Editing a nanobody against a bacterial DUF971 domain-containing protein

Target sequence: MIGCKSLQLKRLQRSSPNQISLQWDDGHLGITSLRTLRDACPCAGCKGETVLFQTYVPPPADTEIPGRYVLKGAETIGNYAMRLIWEDGHQEGIYTWEHLRSLCECEECIGRRRWQK

Starting nanobody, numbered sequentially along the chain: QVQLVESGGGLVQVGGSLRLSCVVSGSISEDDNMGWYRQAPGKRREMVADILPGDLPMYAGSVKGRFTISRDNAKKTSYLQMNNVKPEDTGVYYCRLDSSGEYWGQGTQVTVSS

The predicted pose of the binder on its target:
């Protein structure tokens, strides 16, 4: 948890075809690739697969399943999370704001995680 | 100067449909977010739907499967198609543009009657 209060997402933007930008209420401006988001899906069917993908950034390539890494939409879940809807039909993942923040791939966040290992 | 004008509000019966439109005067960018918020009497304004660049929609869970947001950048217009409306959908609907600043329309009343 960052700071003394609950983390809130202020703004979601699409910064390129393959990544989103996240503006947080603590002022942090983050980015996360669609591949990282999909591979880190927290749903029961995906949990055993997502840990490995959080630690690597492969070069862009065609997906193995059409639409697996293409966002179709999102919906809020209360005030604490959002569900991501993918073009391959997957929509079981509920991403809390804390989980989304942990997936940030900006230079600051990547550097912090490397030193913390 | 940016102005937002909503239209399409009114009275609709439970289970019915209504389409709201919001026309933006001034310049918009394909990188801008457009959205719809609503406020029921005695409640705070809540997000209903946003549409992000690349036509990526985001919805409140309470309207999922019933409402659809879209936009036409050439017409500088966003749309909210409201289907299978419920009494809790009653309220004032505000168009939002999030660009170099935050802009709001004056709102259009939607009243769902049984």
């Amino acid at each position: 948890m960052i700071g003394c209060k609950s983390l809130q997402l202020k703004r979601l933007q699409r910064s390129s075809p393959n990544q989103i930008s996240l503006q947080w209420d603590d002022g942090h401006l983050g980015i996360t690739s669609l591949r990282t988001l999909r591979d880190a899906c927290p749903c029961a069917g995906c949990k055993g697969e997502t840990v490995l993908f959080q630690t690597y950034v492969p070069p862009p390539a065609d997906t193995e399943i059409p639409g697996r890494y293409v966002l179709k939409g999102a919906e809020t879940i209360g005030n604490y999370a959002m569900r991501l809807i993918w073009e391959d039909g997957h929509q079981e993942g509920i991403y809390t704001w804390e989980h989304l923040r942990s997936l940030c791939e900006c230079e600051e966040c990547i550097g912090r995680r490397r030193w913390q290992k | 100067q940016v102005q937002l004008v909503e239209s399409g509000g009114g009275l609709v019966q439970v289970g019915g449909s209504l389409r709201l439109s919001c026309v933006v005067s001034g310049s918009i960018s394909e990188d801008d977010n457009m959205g719809w918020y609503r406020q029921a009497p005695g409640k705070r304004r809540e997000m209903v739907a946003d549409i992000l660049p690349g036509d990526l929609p985001m919805y409140a869970g309470s309207v999922k499967g019933r409402f659809t947001i879209s936009r036409d950048n050439a017409k500088k217009t966003s749309y909210l198609q409201m289907n299978n409306v419920k009494p809790e959908d009653t309220g004032v609907y505000y168009c939002r543009l999030d660009s170099s600043g935050e802009y709001w329309g004056q709102g259009t009343q939607v009243t769902v009657s049984s």

All structures and binding effects here are computed predictions, not experimental measurements.

1. What happens when the binder changes from N to S at position 33, where the CDR1 asparagine hydrogen-bonds to the backbone of target L12? The edit is predicted to diminish binding. No reliable pose emerges, but serine may be too short to reach that backbone.

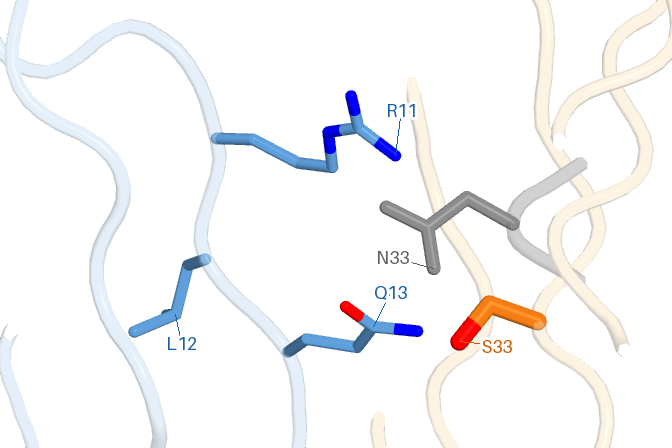
N to S at position 33, with the old side chain gray, the new one orange and target R11, L12 and Q13 blue. Dashes in these pictures mark polar contacts in a single prediction; the description keeps to bonds found in a majority of the models.

2. Binder D98, in CDR3, lies against target R11 and forms a salt bridge with it, so what does D to E at position 98 do? It brings a predicted loss. The pose is uncertain, though with the charge preserved, side-chain length probably matters.

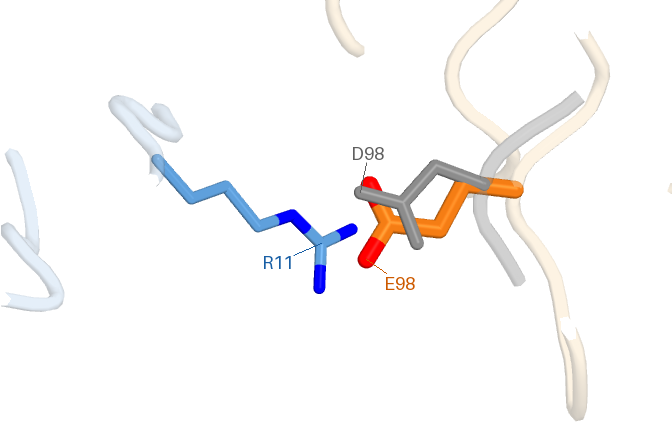
D to E at position 98, beside target R11.

3. What if N to E at position 33, the partner of target L12's backbone, accompanies L to D at position 56, which touches target L71, K72 and G73? The pair is predicted to diminish binding. This design cannot be placed reliably, and either new charge might be costly to bury.

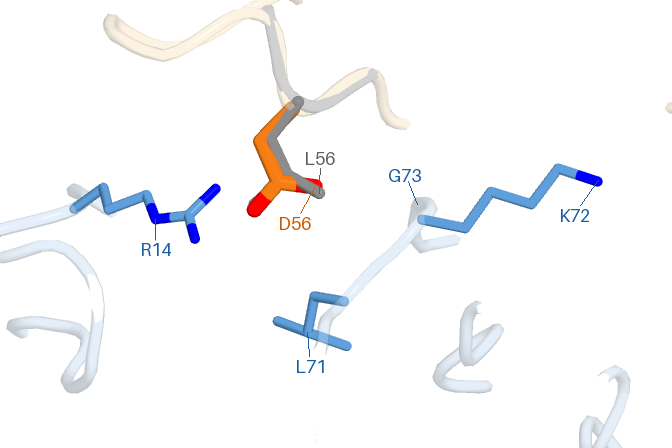
L to D at position 56, overlaid on the parent's pose near target R14, L71, K72 and G73.

4. How does M to V at position 58 fare, given that this CDR2 methionine rests against target L12 and A74? The predicted gain is large, and the design becomes the parent sequence. Valine keeps only the A74 contact. Its compact, branched side chain favors strand geometry, which may steady the neighboring backbone hydrogen bonds from binder P57 and Y59 to the target strand.

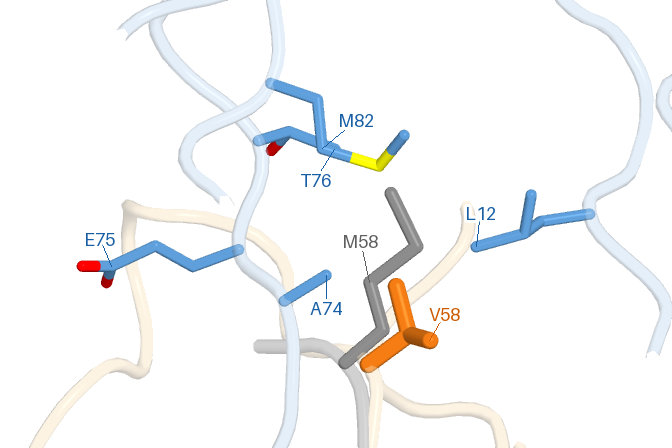
M to V at position 58, with target L12, A74, E75, T76 and M82.

5. What follows from D to G at position 55, which has no lasting target contact, plus V to I at position 58, which touches target A74? The result is a predicted loss. Glycine likewise finds no steady partner, while isoleucine reaches target L12 as well as A74. Either a looser loop or the extra bulk could be responsible.

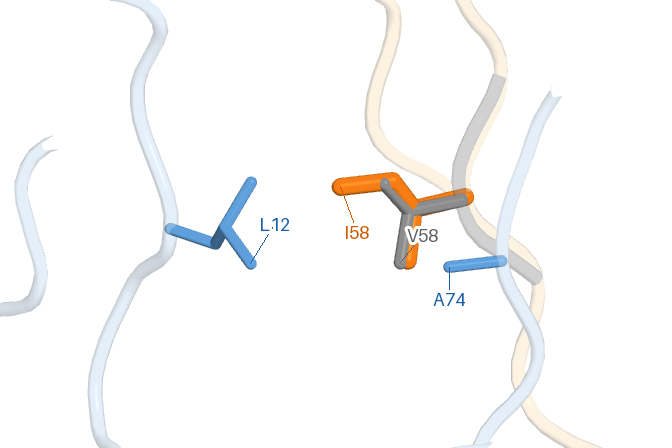
V to I at position 58, beside target L12 and A74.

6. Binder L56 lies along target L71, K72 and G73, so what comes of L to F at position 56? It is predicted to diminish binding sharply. The ring keeps those contacts and adds target L12, but binder P57 leaves target G73 and binder D98 loses a hydrogen bond to target Q13. Fitting the larger side chain seems to disturb the rest of the interface.

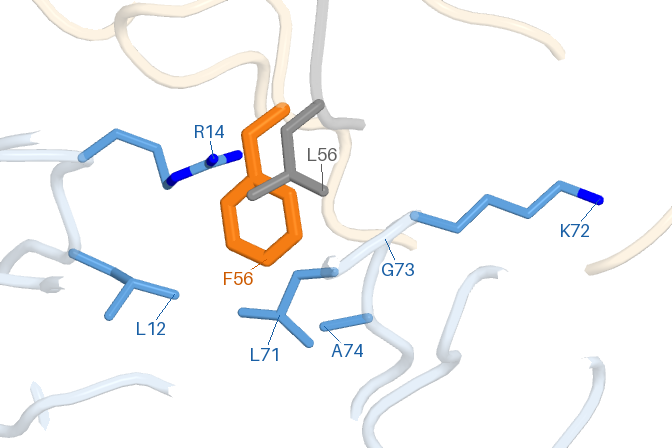
L to F at position 56, among target L12, R14, L71, K72, G73 and A74.

7. What about L to R at position 52, which contacts target L12 and Q13, together with D to Y at position 98, which bonds to target R11 and Q13? A large predicted loss follows, with no dependable pose. Adding positive charge near the target's arginines and removing the salt-bridging acid are both plausible causes.

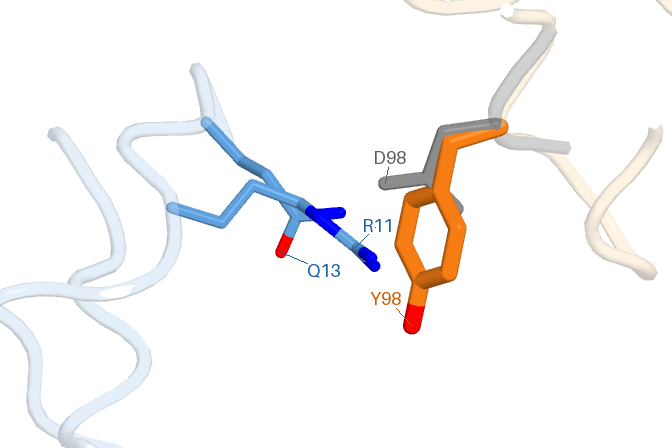
D to Y at position 98, overlaid on the parent's pose near target R11 and Q13.

8. How does L to I at position 52 affect a design whose leucine sits against target L12 and Q13? Binding is predicted to diminish. Isoleucine touches the same residues, but the hydrogen bond between binder D98 and target Q13 disappears. Branching closer to the backbone may shift the local fit.

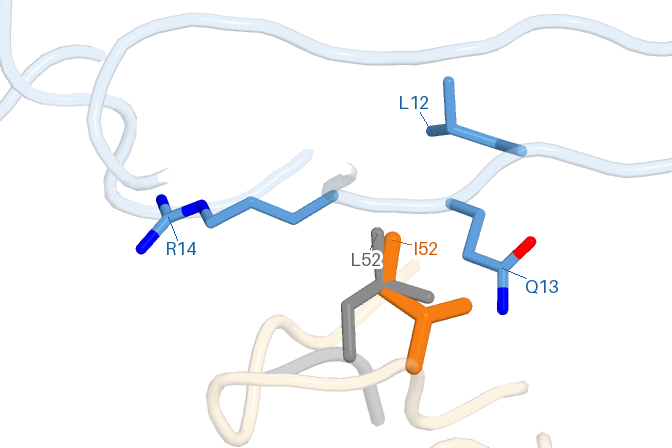
L to I at position 52, with target L12, Q13 and R14.

9. Binder P53 touches target R14 and binder V58 touches target A74, so what do P to M at position 53 and V to I at position 58 do together? They produce a large predicted loss. Methionine stays on R14, and isoleucine again adds target L12. Binder D55 gains a salt bridge to R14, while binder P57 parts from target G73. Crowding at either edited site may outweigh the new contacts.

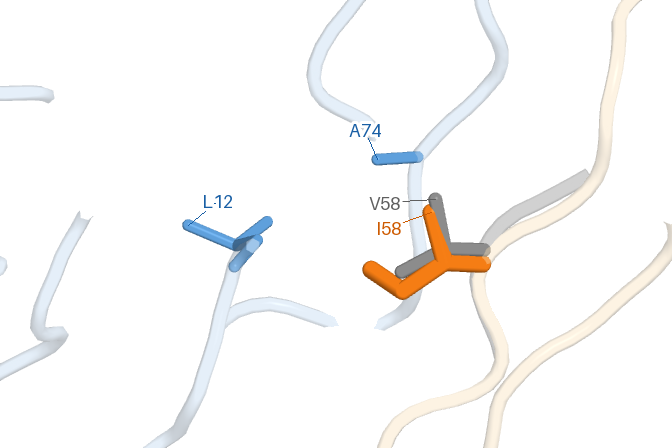
V to I at position 58, near target L12 and A74.

10. What is the effect of D to R at position 98, where aspartate pairs with target R11 and hydrogen-bonds to target Q13? The edit is predicted to diminish binding greatly. No trustworthy pose is found, but repulsion between the new arginine and target R11 is a likely reason.

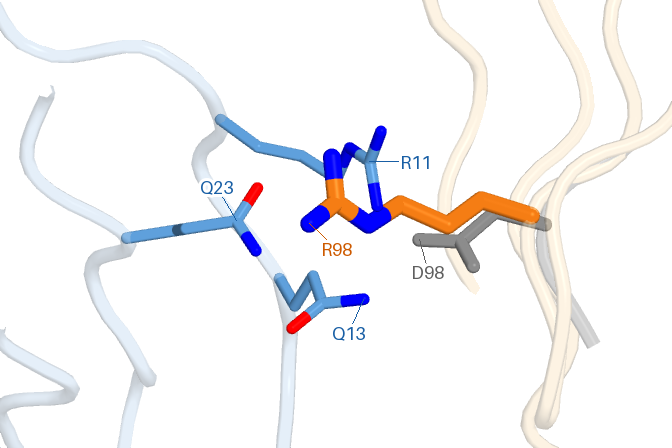
D to R at position 98, overlaid on the parent's pose with target R11, Q13 and Q23.

11. What happens with P to A at position 53, which contacts target R14, and R to N at position 96, which lies against the similarly charged target R11? The pair is predicted to boost binding, and both edits enter the parent sequence. Alanine still touches R14, and asparagine hydrogen-bonds to R11. Relief of charge repulsion or of proline's backbone constraint could explain the gain, but neither edit is tested alone.

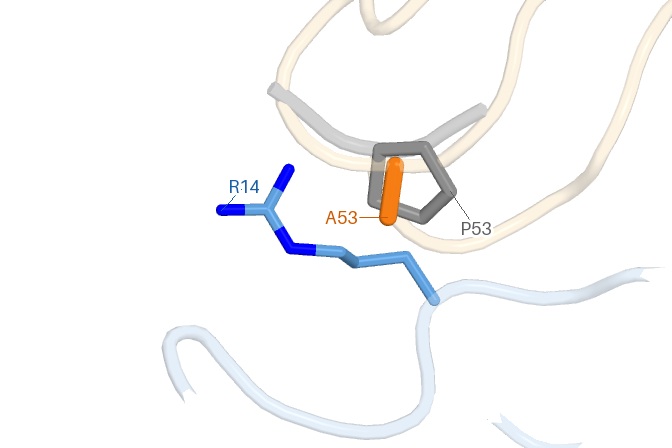
P to A at position 53, beside target R14.

12. With binder A53 against target R14 and binder V58 against target A74, how do A to G at position 53 and V to M at position 58 fare? The predicted loss is large. Glycine only grazes R14, while methionine keeps the A74 contact. Binder L52 loses target Q13, and binder D55 gains a salt bridge to R14. Undoing the valine edit of design 4 probably contributes, and glycine's flexibility may too.

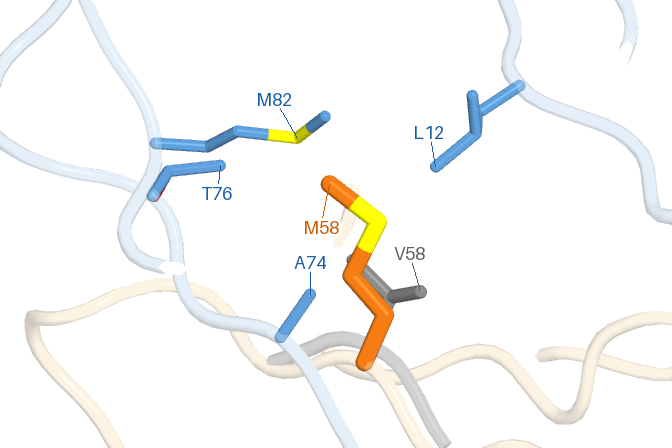
V to M at position 58, with target L12, A74, T76 and M82.

13. What does A to E at position 53 do where alanine meets target R14? It is predicted to diminish binding. Despite their opposite charges, glutamate hardly contacts R14, so the edit seems to give up a small packing contact without earning a salt bridge.

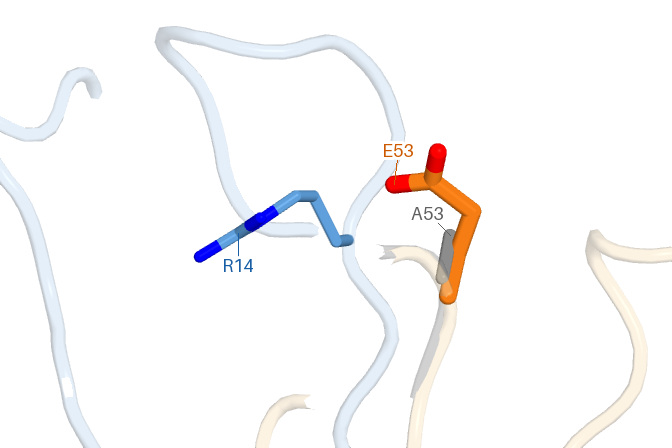
A to E at position 53, near target R14.

14. How does the design respond to L to V at position 52, where leucine meets target L12 and Q13? It shows a predicted loss. Valine touches both residues plus target R14, which also forms a salt bridge with binder D55. These contacts do not explain the loss, although isoleucine and valine together suggest that leucine's shape fits better.

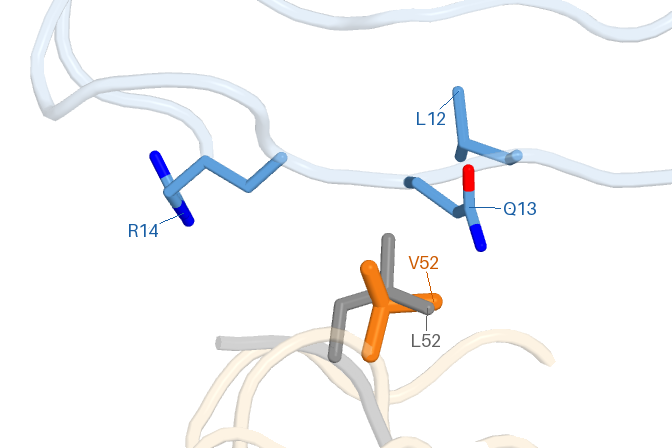
L to V at position 52, with target L12, Q13 and R14.

15. Binder P57 touches target G73 and pairs its backbone with target A74, while binder N96 hydrogen-bonds to target R11. What comes of P to W at position 57 with N to R at position 96? Together they are predicted to boost binding, and this design becomes the parent sequence. Tryptophan lies across target K72, G73, A74 and I85, keeps the A74 backbone bond and adds hydrogen bonding to the K72 backbone. The restored arginine has no stable target contact, and binder L56 loses K72. Broader packing and longer strand pairing may explain the gain, though the two edits are not separated.

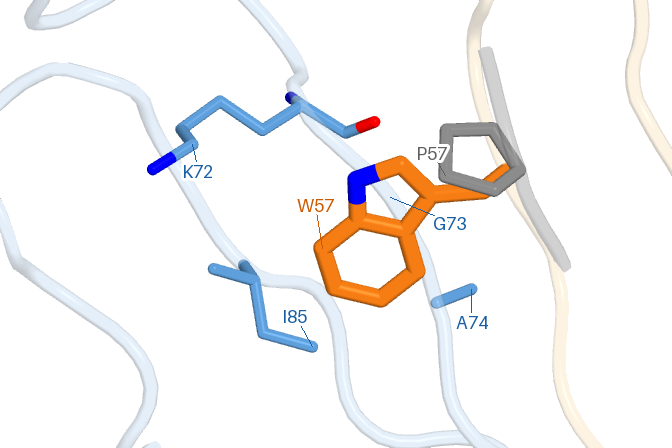
P to W at position 57, with target K72, G73, A74 and I85.

16. What about G to A at position 54 and D to N at position 55, where the old residues merely brush target R14 and K72, respectively? The outcome is a predicted loss, so the parent sequence stands. Both contacts remain faint. Binder L56 and R96 regain target K72 and R11, respectively, but binder N33 loses its hydrogen bond to target L12. A change in loop shape may be shifting contacts elsewhere.

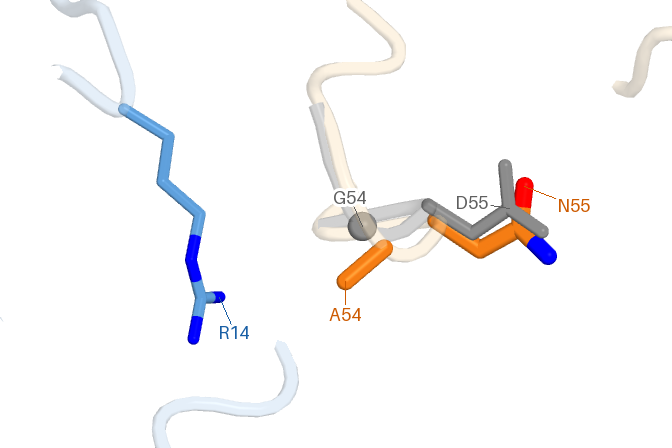
G to A at position 54 and D to N at position 55, near target R14.

The best overall is design 15, with a large predicted gain over the start and a confidently modelled interface. It carries P to A at position 53, P to W at position 57 and M to V at position 58.

Final sequence: QVQLVESGGGLVQVGGSLRLSCVVSGSISEDDNMGWYRQAPGKRREMVADILAGDLWVYAGSVKGRFTISRDNAKKTSYLQMNNVKPEDTGVYYCRLDSSGEYWGQGTQVTVSS

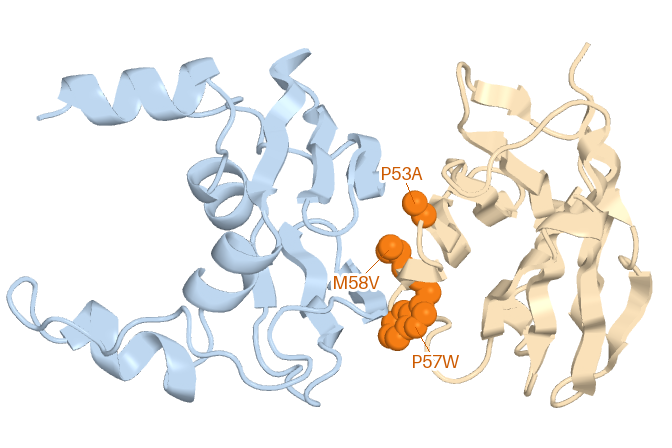
The final complex, with the target pale blue, the binder pale orange and side chains that differ from the start as orange spheres.

The predictions favor a binder that pairs its backbone with the target strand from K72 to T76, using binder W57, Y59 and G61, with binder K64 resting on target E75. The clearest preference is compact valine at binder position 58, against target A74. Tryptophan at 57, reaching target I85, and alanine at 53, against target R14, also appear suitable, though each arrives alongside another edit.

Elsewhere on the binder, the predictions favor keeping leucines at 52 and 56 for packing, asparagine at 33 for the target L12 backbone, and short, acidic aspartate at 98 for target R11. They argue against isoleucine or valine at 52, glutamate at 53, phenylalanine at 56, serine at 33, and a longer acid or positive charge at 98. Extra contacts alone are a poor guide: every design that gains a salt bridge between binder D55 and target R14 still shows a predicted loss.